Fitting a minibinder to an AtuA-like ferredoxin-fold protein

How can helices cover a surface that mixes oily leucines and aromatic rings with asparagines, charged side chains and exposed backbone? Nonpolar groups favor burial, while polar groups need new partners when they lose water. This is the problem posed by our target, a bacterial AtuA-like ferredoxin-fold domain-containing protein.

Target sequence: MIKEKVRLREIAYARSGDKGRHANVGVIAYTEDGYRFLAENLTEEIVHAFFEQMGVEETERYLLPNLGALNFFLKGILGEGGSRSLRIDAQGKALGQALLELELVVPEDVLCRCRL

Starting minibinder, 73 residues: SFEDLSLEEKELIIVEGAIKELKMVFKQMKKFGGYEDAKEFIRALARSQIPRLKSEKAREELARKTEELLRNN

Predicted complex (target, then binder):
């Protein structure tokens, strides 16, 4: 079985939201097969490890099958939080873009059903 | 059965599930105090699904119920 190393951005896009110390990253699969692959393989533990050096304290994953999406709640990742909303908004928006660089190993026959 | 439903009927069931999912995410975000940005985040998730719905009624229903959810909270 041939497997390919691809970036998350090849099979999904992301949206970020934040307030205070916390951020959400919504990962929206391009296709239904992509959603199924991500639900099985883009685990809470993998995403937590990805953000660990950025200071995440806890990570929760929510499966959103009817939206074809996963939501990652990244607790404490914005440090002390606070009222400086422009910097916090920019940092929060960057988290989704960062996650899209995460590498996944995907069987080639699955990958072709995950891309647009 | 679900397989016997029209496309519109299938998509309206998907909308019902999507709204439950949006409520769950919104409730979790409110629990941790991030709630003003939470409304726009919820809108963005819903907006991502709307173009995937082929029936106009399902698209309108998702948009309408999303705003109803956010208005009541």
């Amino acid at each position: 079985m041939i497997k390919e190393k691809v970036r998350l951005r090849e099979i999904a896009y992301a949206r970020s939201g934040d307030k205070g110390r916390h951020a959400n990253v919504g990962v929206i699969a391009y296709t239904e097969d992509g959603y199924r692959f991500l639900a099985e393989n883009l685990t809470e533990e993998i995403v937590h490890a990805f953000f660990e050096q950025m200071g995440v304290e806890e990570t929760e994953r929510y499966l959103l099958p009817n939206l074809g999406a996963l939501n990652f709640f990244l607790k404490g990742i914005l440090g002390e939080g606070g009222s400086r909303s422009l910097r916090i908004d920019a940092q929060g928006k960057a988290l989704g873009q960062a996650l899209l660089e995460l590498e996944l190993v995907v069987p080639e026959d699955v990958l072709c059903r995950c891309r647009l | 059965s679900f397989e016997d439903l029209s496309l519109e009927e299938k998509e309206l069931i998907i909308v019902e599930g999507a709204i439950k999912e949006l409520k769950m995410v919104f409730k979790q975000m409110k629990k941790f105090g991030g709630y003003e940005d939470a409304k726009e985040f919820i809108r963005a998730l819903a907006r991502s699904q709307i173009p995937r719905l082929k029936s106009e009624k399902a698209r309108e229903e998702l948009a309408r119920k999303t705003e109803e959810l956010l208005r009541n909270n």

Every verdict on binding here, like every structure, comes from computation rather than measurement. Each candidate adds mutations to the baseline, the best binder so far, and is compared with it.

Problem 1. What do Ala18→Ile and Glu21→Met, both in the binder's first helix, do to the starting design?

Solution. The candidate ranks far lower. Ala18 lies against target Asn66 and Leu67, while Glu21 hydrogen-bonds to the backbone of both and to the Asn66 side chain. Methionine cannot replace those bonds, and isoleucine may crowd the spot, though no reliable model of the complex confirms either explanation.

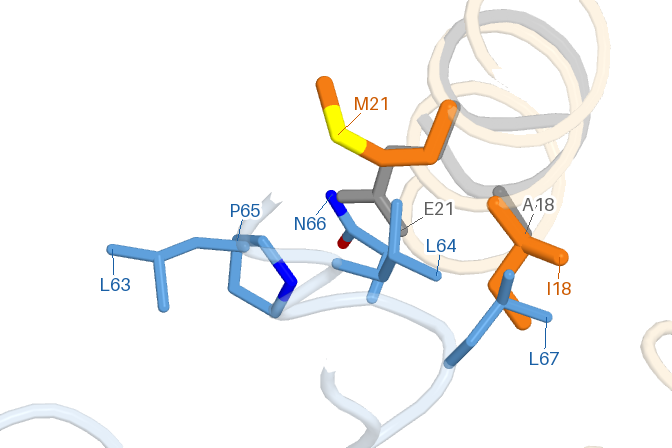
Glu21→Met and Ala18→Ile overlaid on the earlier pose, with old side chains gray, new ones orange and target residues, including Asn66 and Leu67, blue. Here and below, any dashes link polar atoms that lie close in one sampled model; only those that persist from model to model count as bonds in the text.

Problem 2. How does Val25→Lys in the first helix fare with Phe41→Tyr in the second?

Solution. The modelled interaction gets much weaker. Val25 touches target Leu64 and Asn71, and Phe41 covers target strand residues Arg15, Ser16, Asn24 and Gly26. The new contacts are uncertain, but burying a charge or a hydroxyl without a partner could be costly.

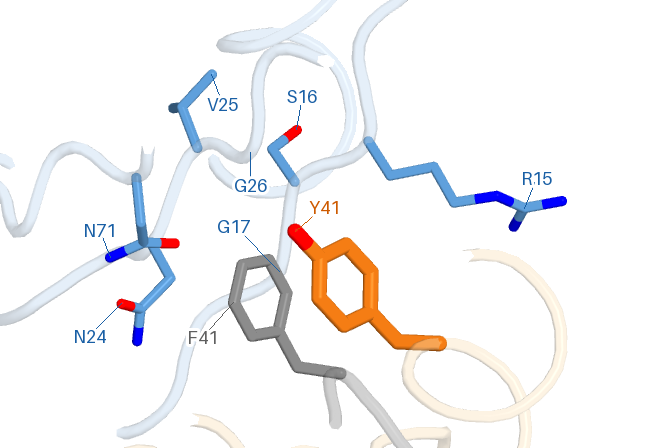
Phe41→Tyr beside target Arg15, Ser16, Asn24 and Gly26.

Problem 3. What if Phe41→Tyr comes with Leu22→Trp instead?

Solution. This pair is predicted to be highly damaging, and the binder has no dependable placement. Leu22, in the first helix, meets target Leu67, where tryptophan may be too bulky. Tyr41 is now a repeated suspect, although it is never tested alone.

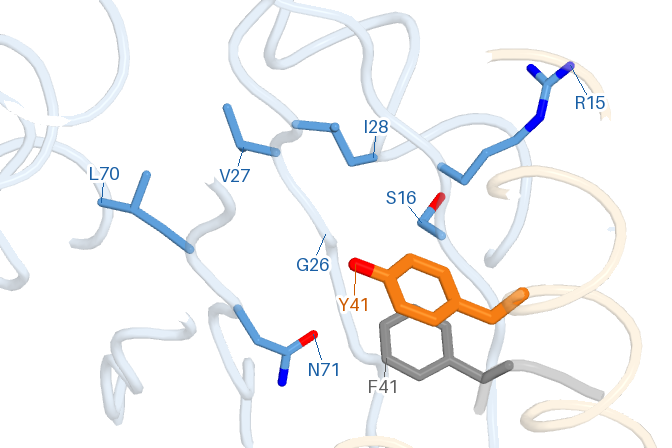
Phe41→Tyr with target Arg15, Gly26, Ile28 and Asn71.

Problem 4. What follows from Phe32→Ile and Asp37→Arg?

Solution. They are predicted to destabilize the complex greatly. Phe32, in the first helix, rests against target His22 and Phe73. Asp37, in the second, touches target Lys19 near the like-charged Asp18. Arginine might trade one repulsion for another, and branched isoleucine might not reach the rings, but the model is too uncertain to tell.

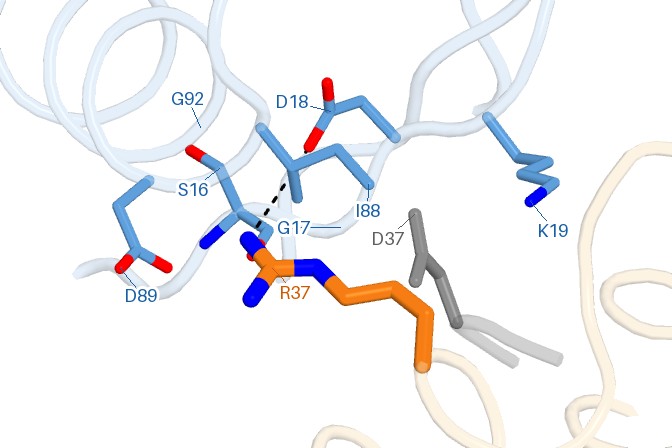
Asp37→Arg near target Asp18 and Lys19.

Problem 5. Where does a candidate with Glu21→Arg and Gly33→Ser rank?

Solution. It ranks far below the baseline, with no trustworthy geometry. Arginine reverses the charge of Glu21 and cannot accept hydrogen bonds at target Asn66 and Leu67. Gly33 only grazes target Lys19, though serine could restrict the binder's loop.

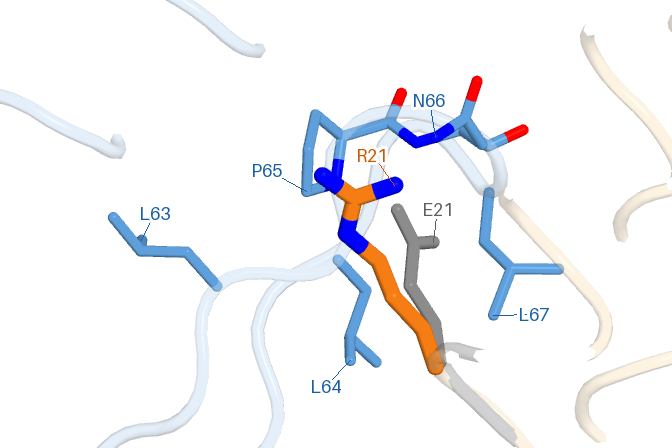
Glu21→Arg overlaid on the earlier pose, beside target Leu64, Asn66 and Leu67.

Problem 6. What is the effect of Asp37→Asn and Gln49→Tyr, both in the second helix?

Solution. Predicted binding weakens sharply. Asparagine removes a negative charge near target Asp18, which looks harmless. Gln49, however, touches target Leu67 and hydrogen-bonds to the Asn66 backbone, a fit that a rigid ring probably cannot copy. The new arrangement is unresolved.

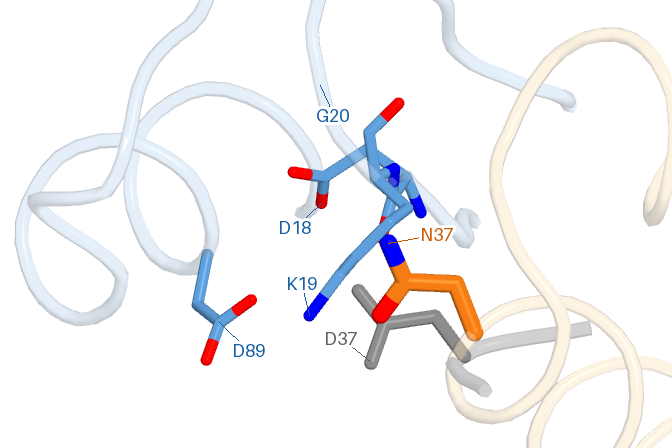
Asp37→Asn overlaid on the earlier pose, near target Asp18 and Lys19.

Problem 7. How does the design respond to Phe41→Val and Arg52→Lys?

Solution. It drops far down the ranking, and its contacts cannot be assigned. Valine would cover less of the target's strands than Phe41 does. Lysine keeps the charge of second-helix Arg52 but, being shorter, may miss its hydrogen bond to the backbone of target Ala29.

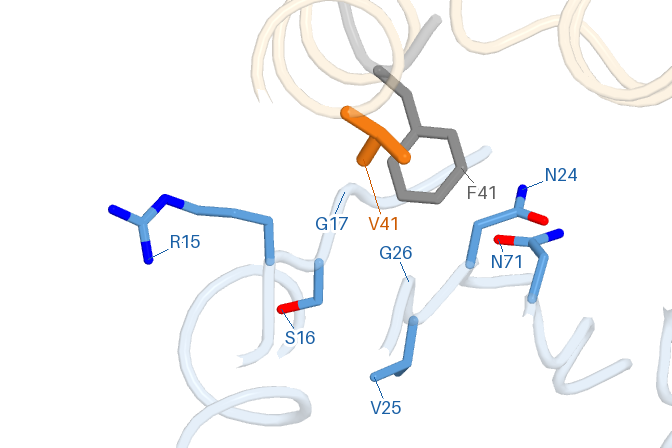
Phe41→Val facing target Arg15, Ser16, Asn24 and Gly26.

Problem 8. What happens with Gln28→Met in the first helix and Leu45→Asn in the second?

Solution. The modelled interaction becomes far weaker. Gln28 hydrogen-bonds to target Tyr62 and touches Phe73, while Leu45 only brushes target Leu64 and Leu67. With no credible pose to inspect, both the loss of that bond and a polar residue disturbing the binder's own packing remain plausible causes.

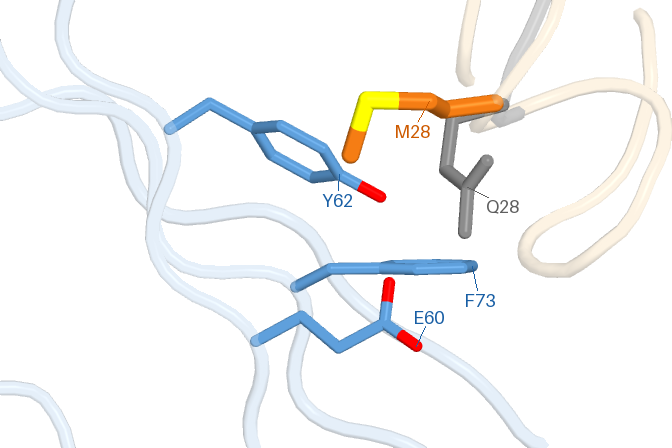
Gln28→Met overlaid on the earlier pose, beside target Tyr62 and Phe73.

Problem 9. What comes of replacing two acids through Glu21→Val and Asp37→Leu?

Solution. The exchange is predicted to be severely damaging and leaves the binder's position uncertain. Leucine would end any repulsion from target Asp18, but valine cannot supply the hydrogen bonds to target Asn66 and Leu67. Suspicion again falls on the loss of Glu21.

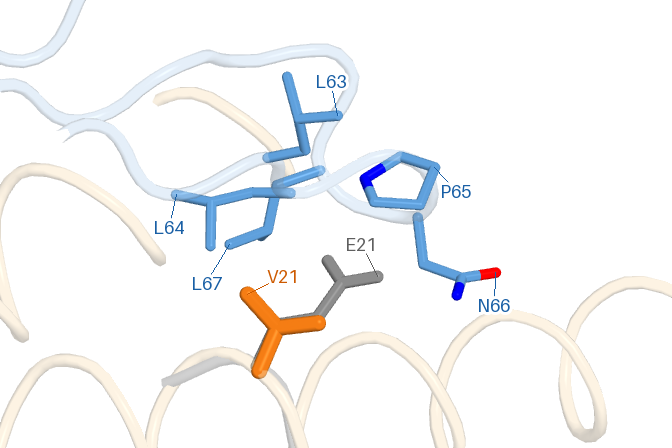
Glu21→Val overlaid on the earlier pose, next to target Leu64, Asn66 and Leu67.

Problem 10. How do Met29→Ser in the first helix and Ala44→Gly in the second affect the ranking?

Solution. The candidate ranks far higher and becomes the baseline, carrying both mutations forward. Where Met29 leans on target Asn24, Ser29 hydrogen-bonds to it. Ala44 presses against target Arg15, whereas Gly44 hardly meets it. A polar partner for the amide or more room for the arginine could explain the gain, and this pair cannot separate them.

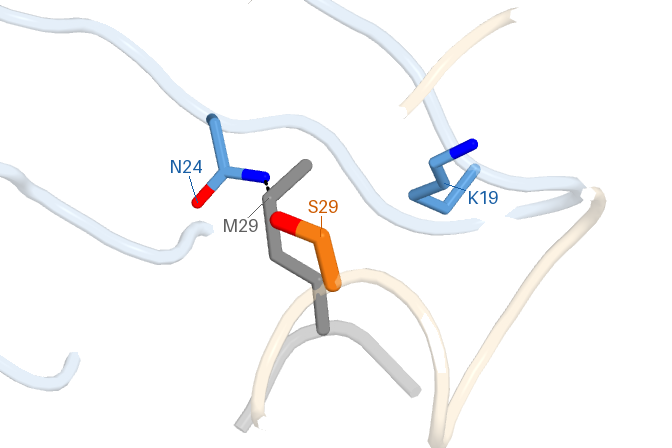
Met29→Ser with target Lys19 and Asn24.

Problem 11. What do Gly34→Trp in the loop and Ala38→Asp in the second helix do to this baseline?

Solution. They are predicted to destabilize the complex markedly. Gly34 scarcely reaches target Lys19, and Ala38 has no steady partner. Both replacements touch Lys19, and Asp38 forms a salt bridge with it. These added contacts do not explain the loss; perhaps the loop needs glycine's flexibility.

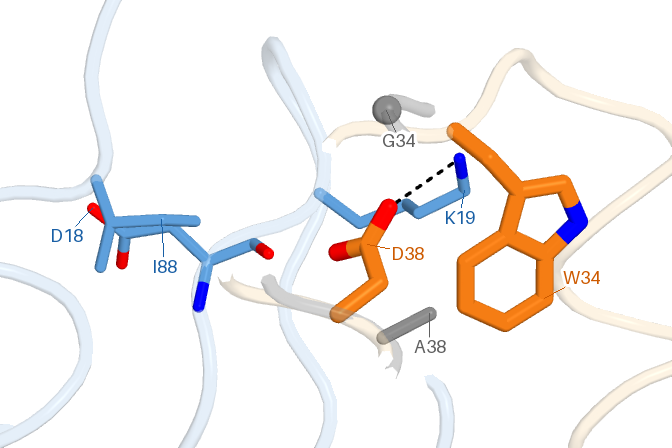
Gly34→Trp and Ala38→Asp near target Asp18, Lys19 and Ile88.

Problem 12. How do Val25→His and Gln28→Val fare together?

Solution. The modelled interaction weakens greatly. Position 25 trades target Leu64 for Asn71, while position 28 still touches target Tyr62. Binder Leu45 gains contact with target Leu67, but Ser29 loses its bond to target Asn24, and Ser48 its contact with target Ile28. This suggests a less favorable seating of both helices.

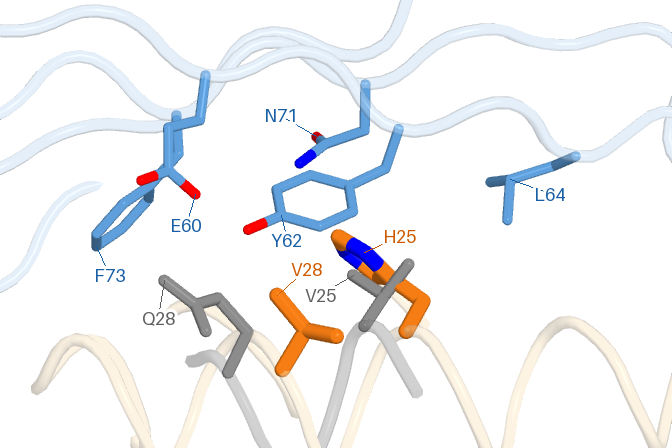
Val25→His and Gln28→Val among target Tyr62, Leu64, Asn71 and Phe73.

Problem 13. What results from Leu45→Phe and Ser48→Asp in the second helix?

Solution. The candidate ranks much lower. In the baseline both residues meet target Ile28, and Ser48 also touches target Tyr13. A larger ring could crowd this patch, and a carboxylate would resist burial there, although no reliable structure shows either effect.

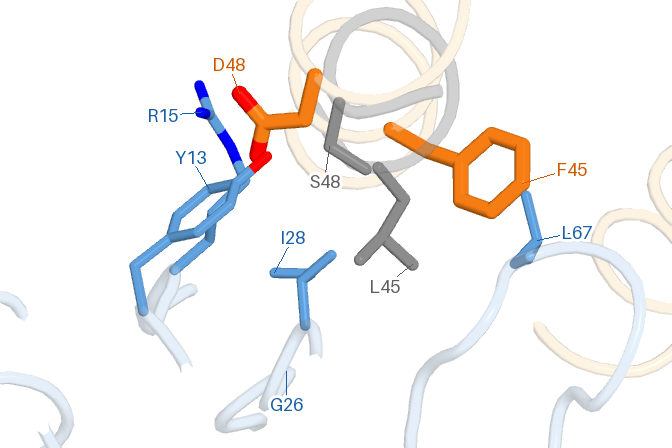
Leu45→Phe and Ser48→Asp overlaid on the earlier pose, by target Tyr13 and Ile28.

Problem 14. What is predicted for Ala18→Tyr with Asp37→Glu?

Solution. The pair is expected to be very damaging, and no clear pose emerges. Asp37 now only skims target Asp18 and Lys19, and glutamate keeps its charge. The likelier trouble is tyrosine's bulk where alanine fits against target Asn66 and Leu67, consistent with the earlier Ile18 candidate.

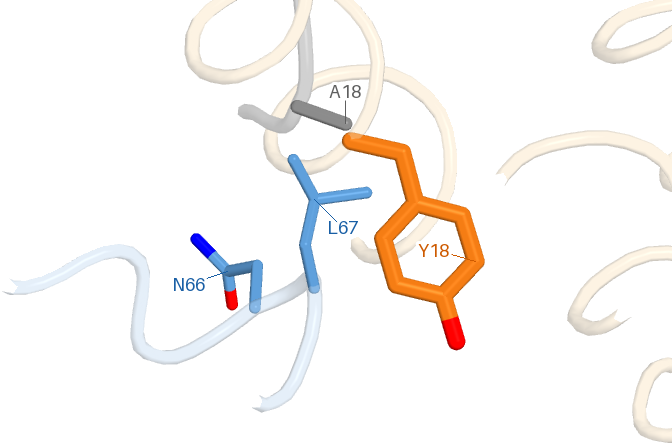
Ala18→Tyr beside target Asn66 and Leu67.

Problem 15. Where do Glu21→Lys and Ala38→Leu leave the design?

Solution. It ranks far lower, with its placement in doubt. Ala38 has no lasting target contact, whereas Glu21 lies along target Leu64, Pro65 and Asn66 and bonds to Asn66 and Leu67. Like the other replacements tried, lysine lacks side-chain oxygens to accept hydrogen bonds, a probable common cause.

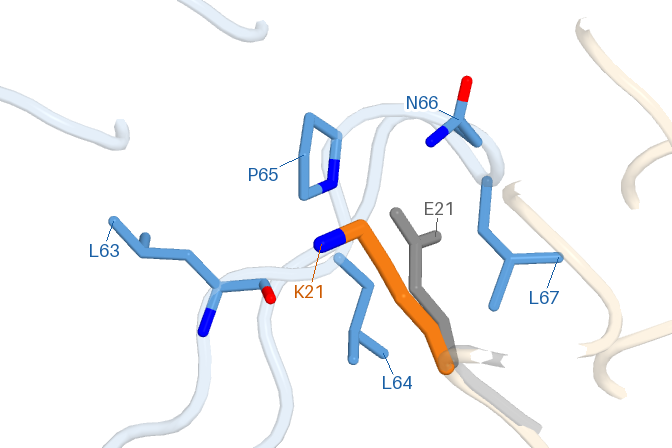
Glu21→Lys overlaid on the earlier pose, along target Leu64, Pro65, Asn66 and Leu67.

Problem 16. How does the complex respond to Ile14→Trp and Ser29→His in the first helix?

Solution. Its predicted stability falls steeply. Ile14 sits against target Asn66, which the larger Trp14 hardly reaches. His29 touches target Asn24 without serine's hydrogen bond. Elsewhere, Glu21 gains contact with target Leu67 but loses its bond to the Asn66 side chain, Met24 leaves target Tyr62, and Phe41 swaps target Ser16 for Gly26. The added bulk seems to shift the interface.

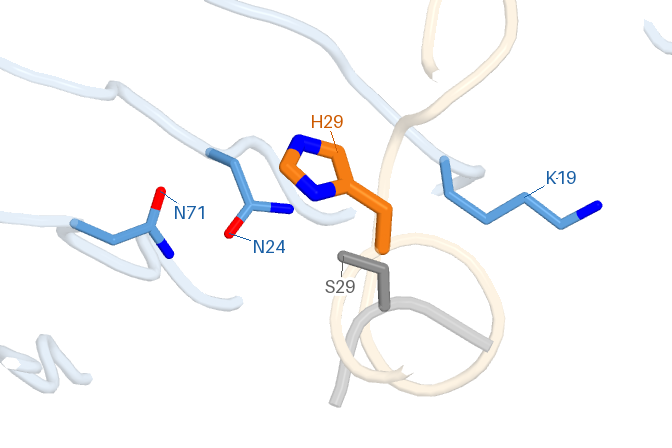
Ser29→His near target Lys19, Asn24 and Asn71.

Problem 17. What do Gly44→Gln and Arg52→Met bring?

Solution. They make the modelled interaction much weaker. Gln44 restores close contact with target Arg15, while Met52 loses arginine's bond to the target Ala29 backbone and merely brushes Ala29 and Tyr30. The missing bond, crowding at Arg15 or both may be responsible.

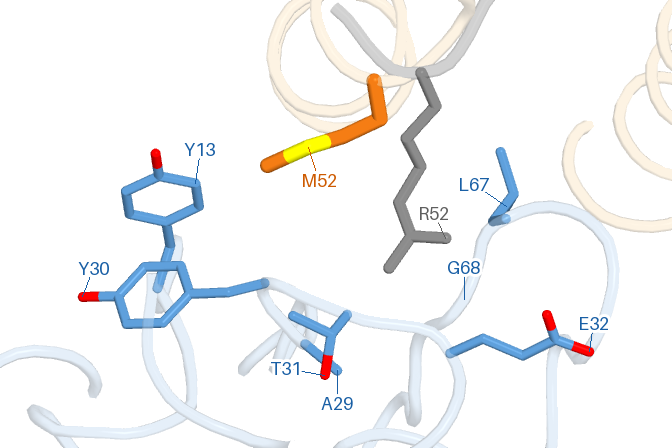
Arg52→Met beside target Ala29 and Tyr30.

Problem 18. How does Ser29→Met fare alongside Phe32→Met?

Solution. The pair is predicted to be advantageous, and both mutations are kept. Met29 gives up the hydrogen bond but lies against target Asn24 and Phe73, while Met32 retains phenylalanine's contacts with target His22 and Phe73. Two flexible side chains may fit together better around Phe73, though neither mutation is tested alone.

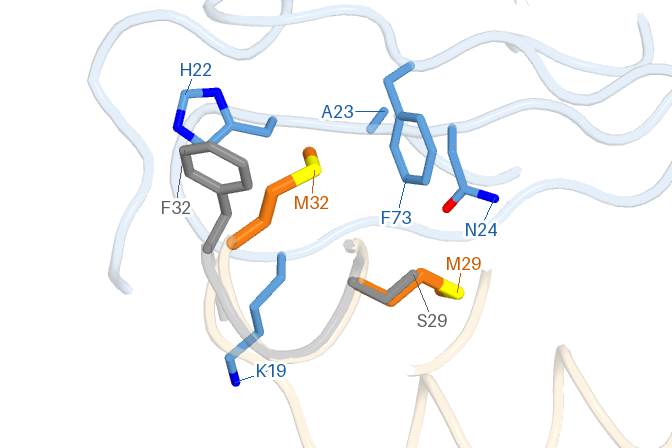
Phe32→Met and Ser29→Met with target His22, Asn24 and Phe73.

This candidate is the best overall and ranks far above the start. Because position 29 is methionine again, its only net mutations are Phe32→Met and Ala44→Gly, so the Ser29 hydrogen bond is not required for a high rank.

Final sequence: SFEDLSLEEKELIIVEGAIKELKMVFKQMKKMGGYEDAKEFIRGLARSQIPRLKSEKAREELARKTEELLRNN

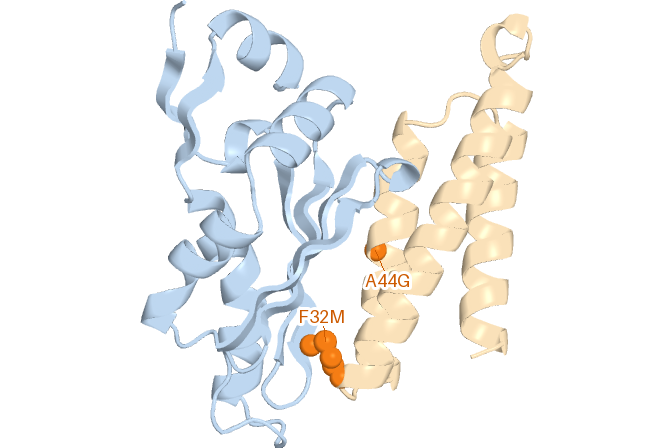
The whole final complex, with the target pale blue, the binder pale orange and side chains that differ from the start as orange spheres.

What does this target want? The predictions favor polar side chains that reach its backbone: binder Glu21 to target Asn66 and Leu67, Gln49 to target Asn66, and Arg52 to target Ala29 and Leu67. Around these, they favor modest nonpolar residues at binder positions 14, 18, 22 and 25, over the target stretch from Leu64 to Leu67. Across the target's strands, they favor binder Phe41, methionines at 29 and 32, Leu45 and Ser48 against target Ile28, and glycine at 44.

The predictions argue against replacing Glu21, Phe41, Gln49 or Arg52, enlarging positions 14, 18 or 22, and putting charge at 25 or 48. Extra contact with target Lys19, even a salt bridge, is no guarantee of a higher rank. Since all mutations come in pairs, each preference for a single position remains an inference.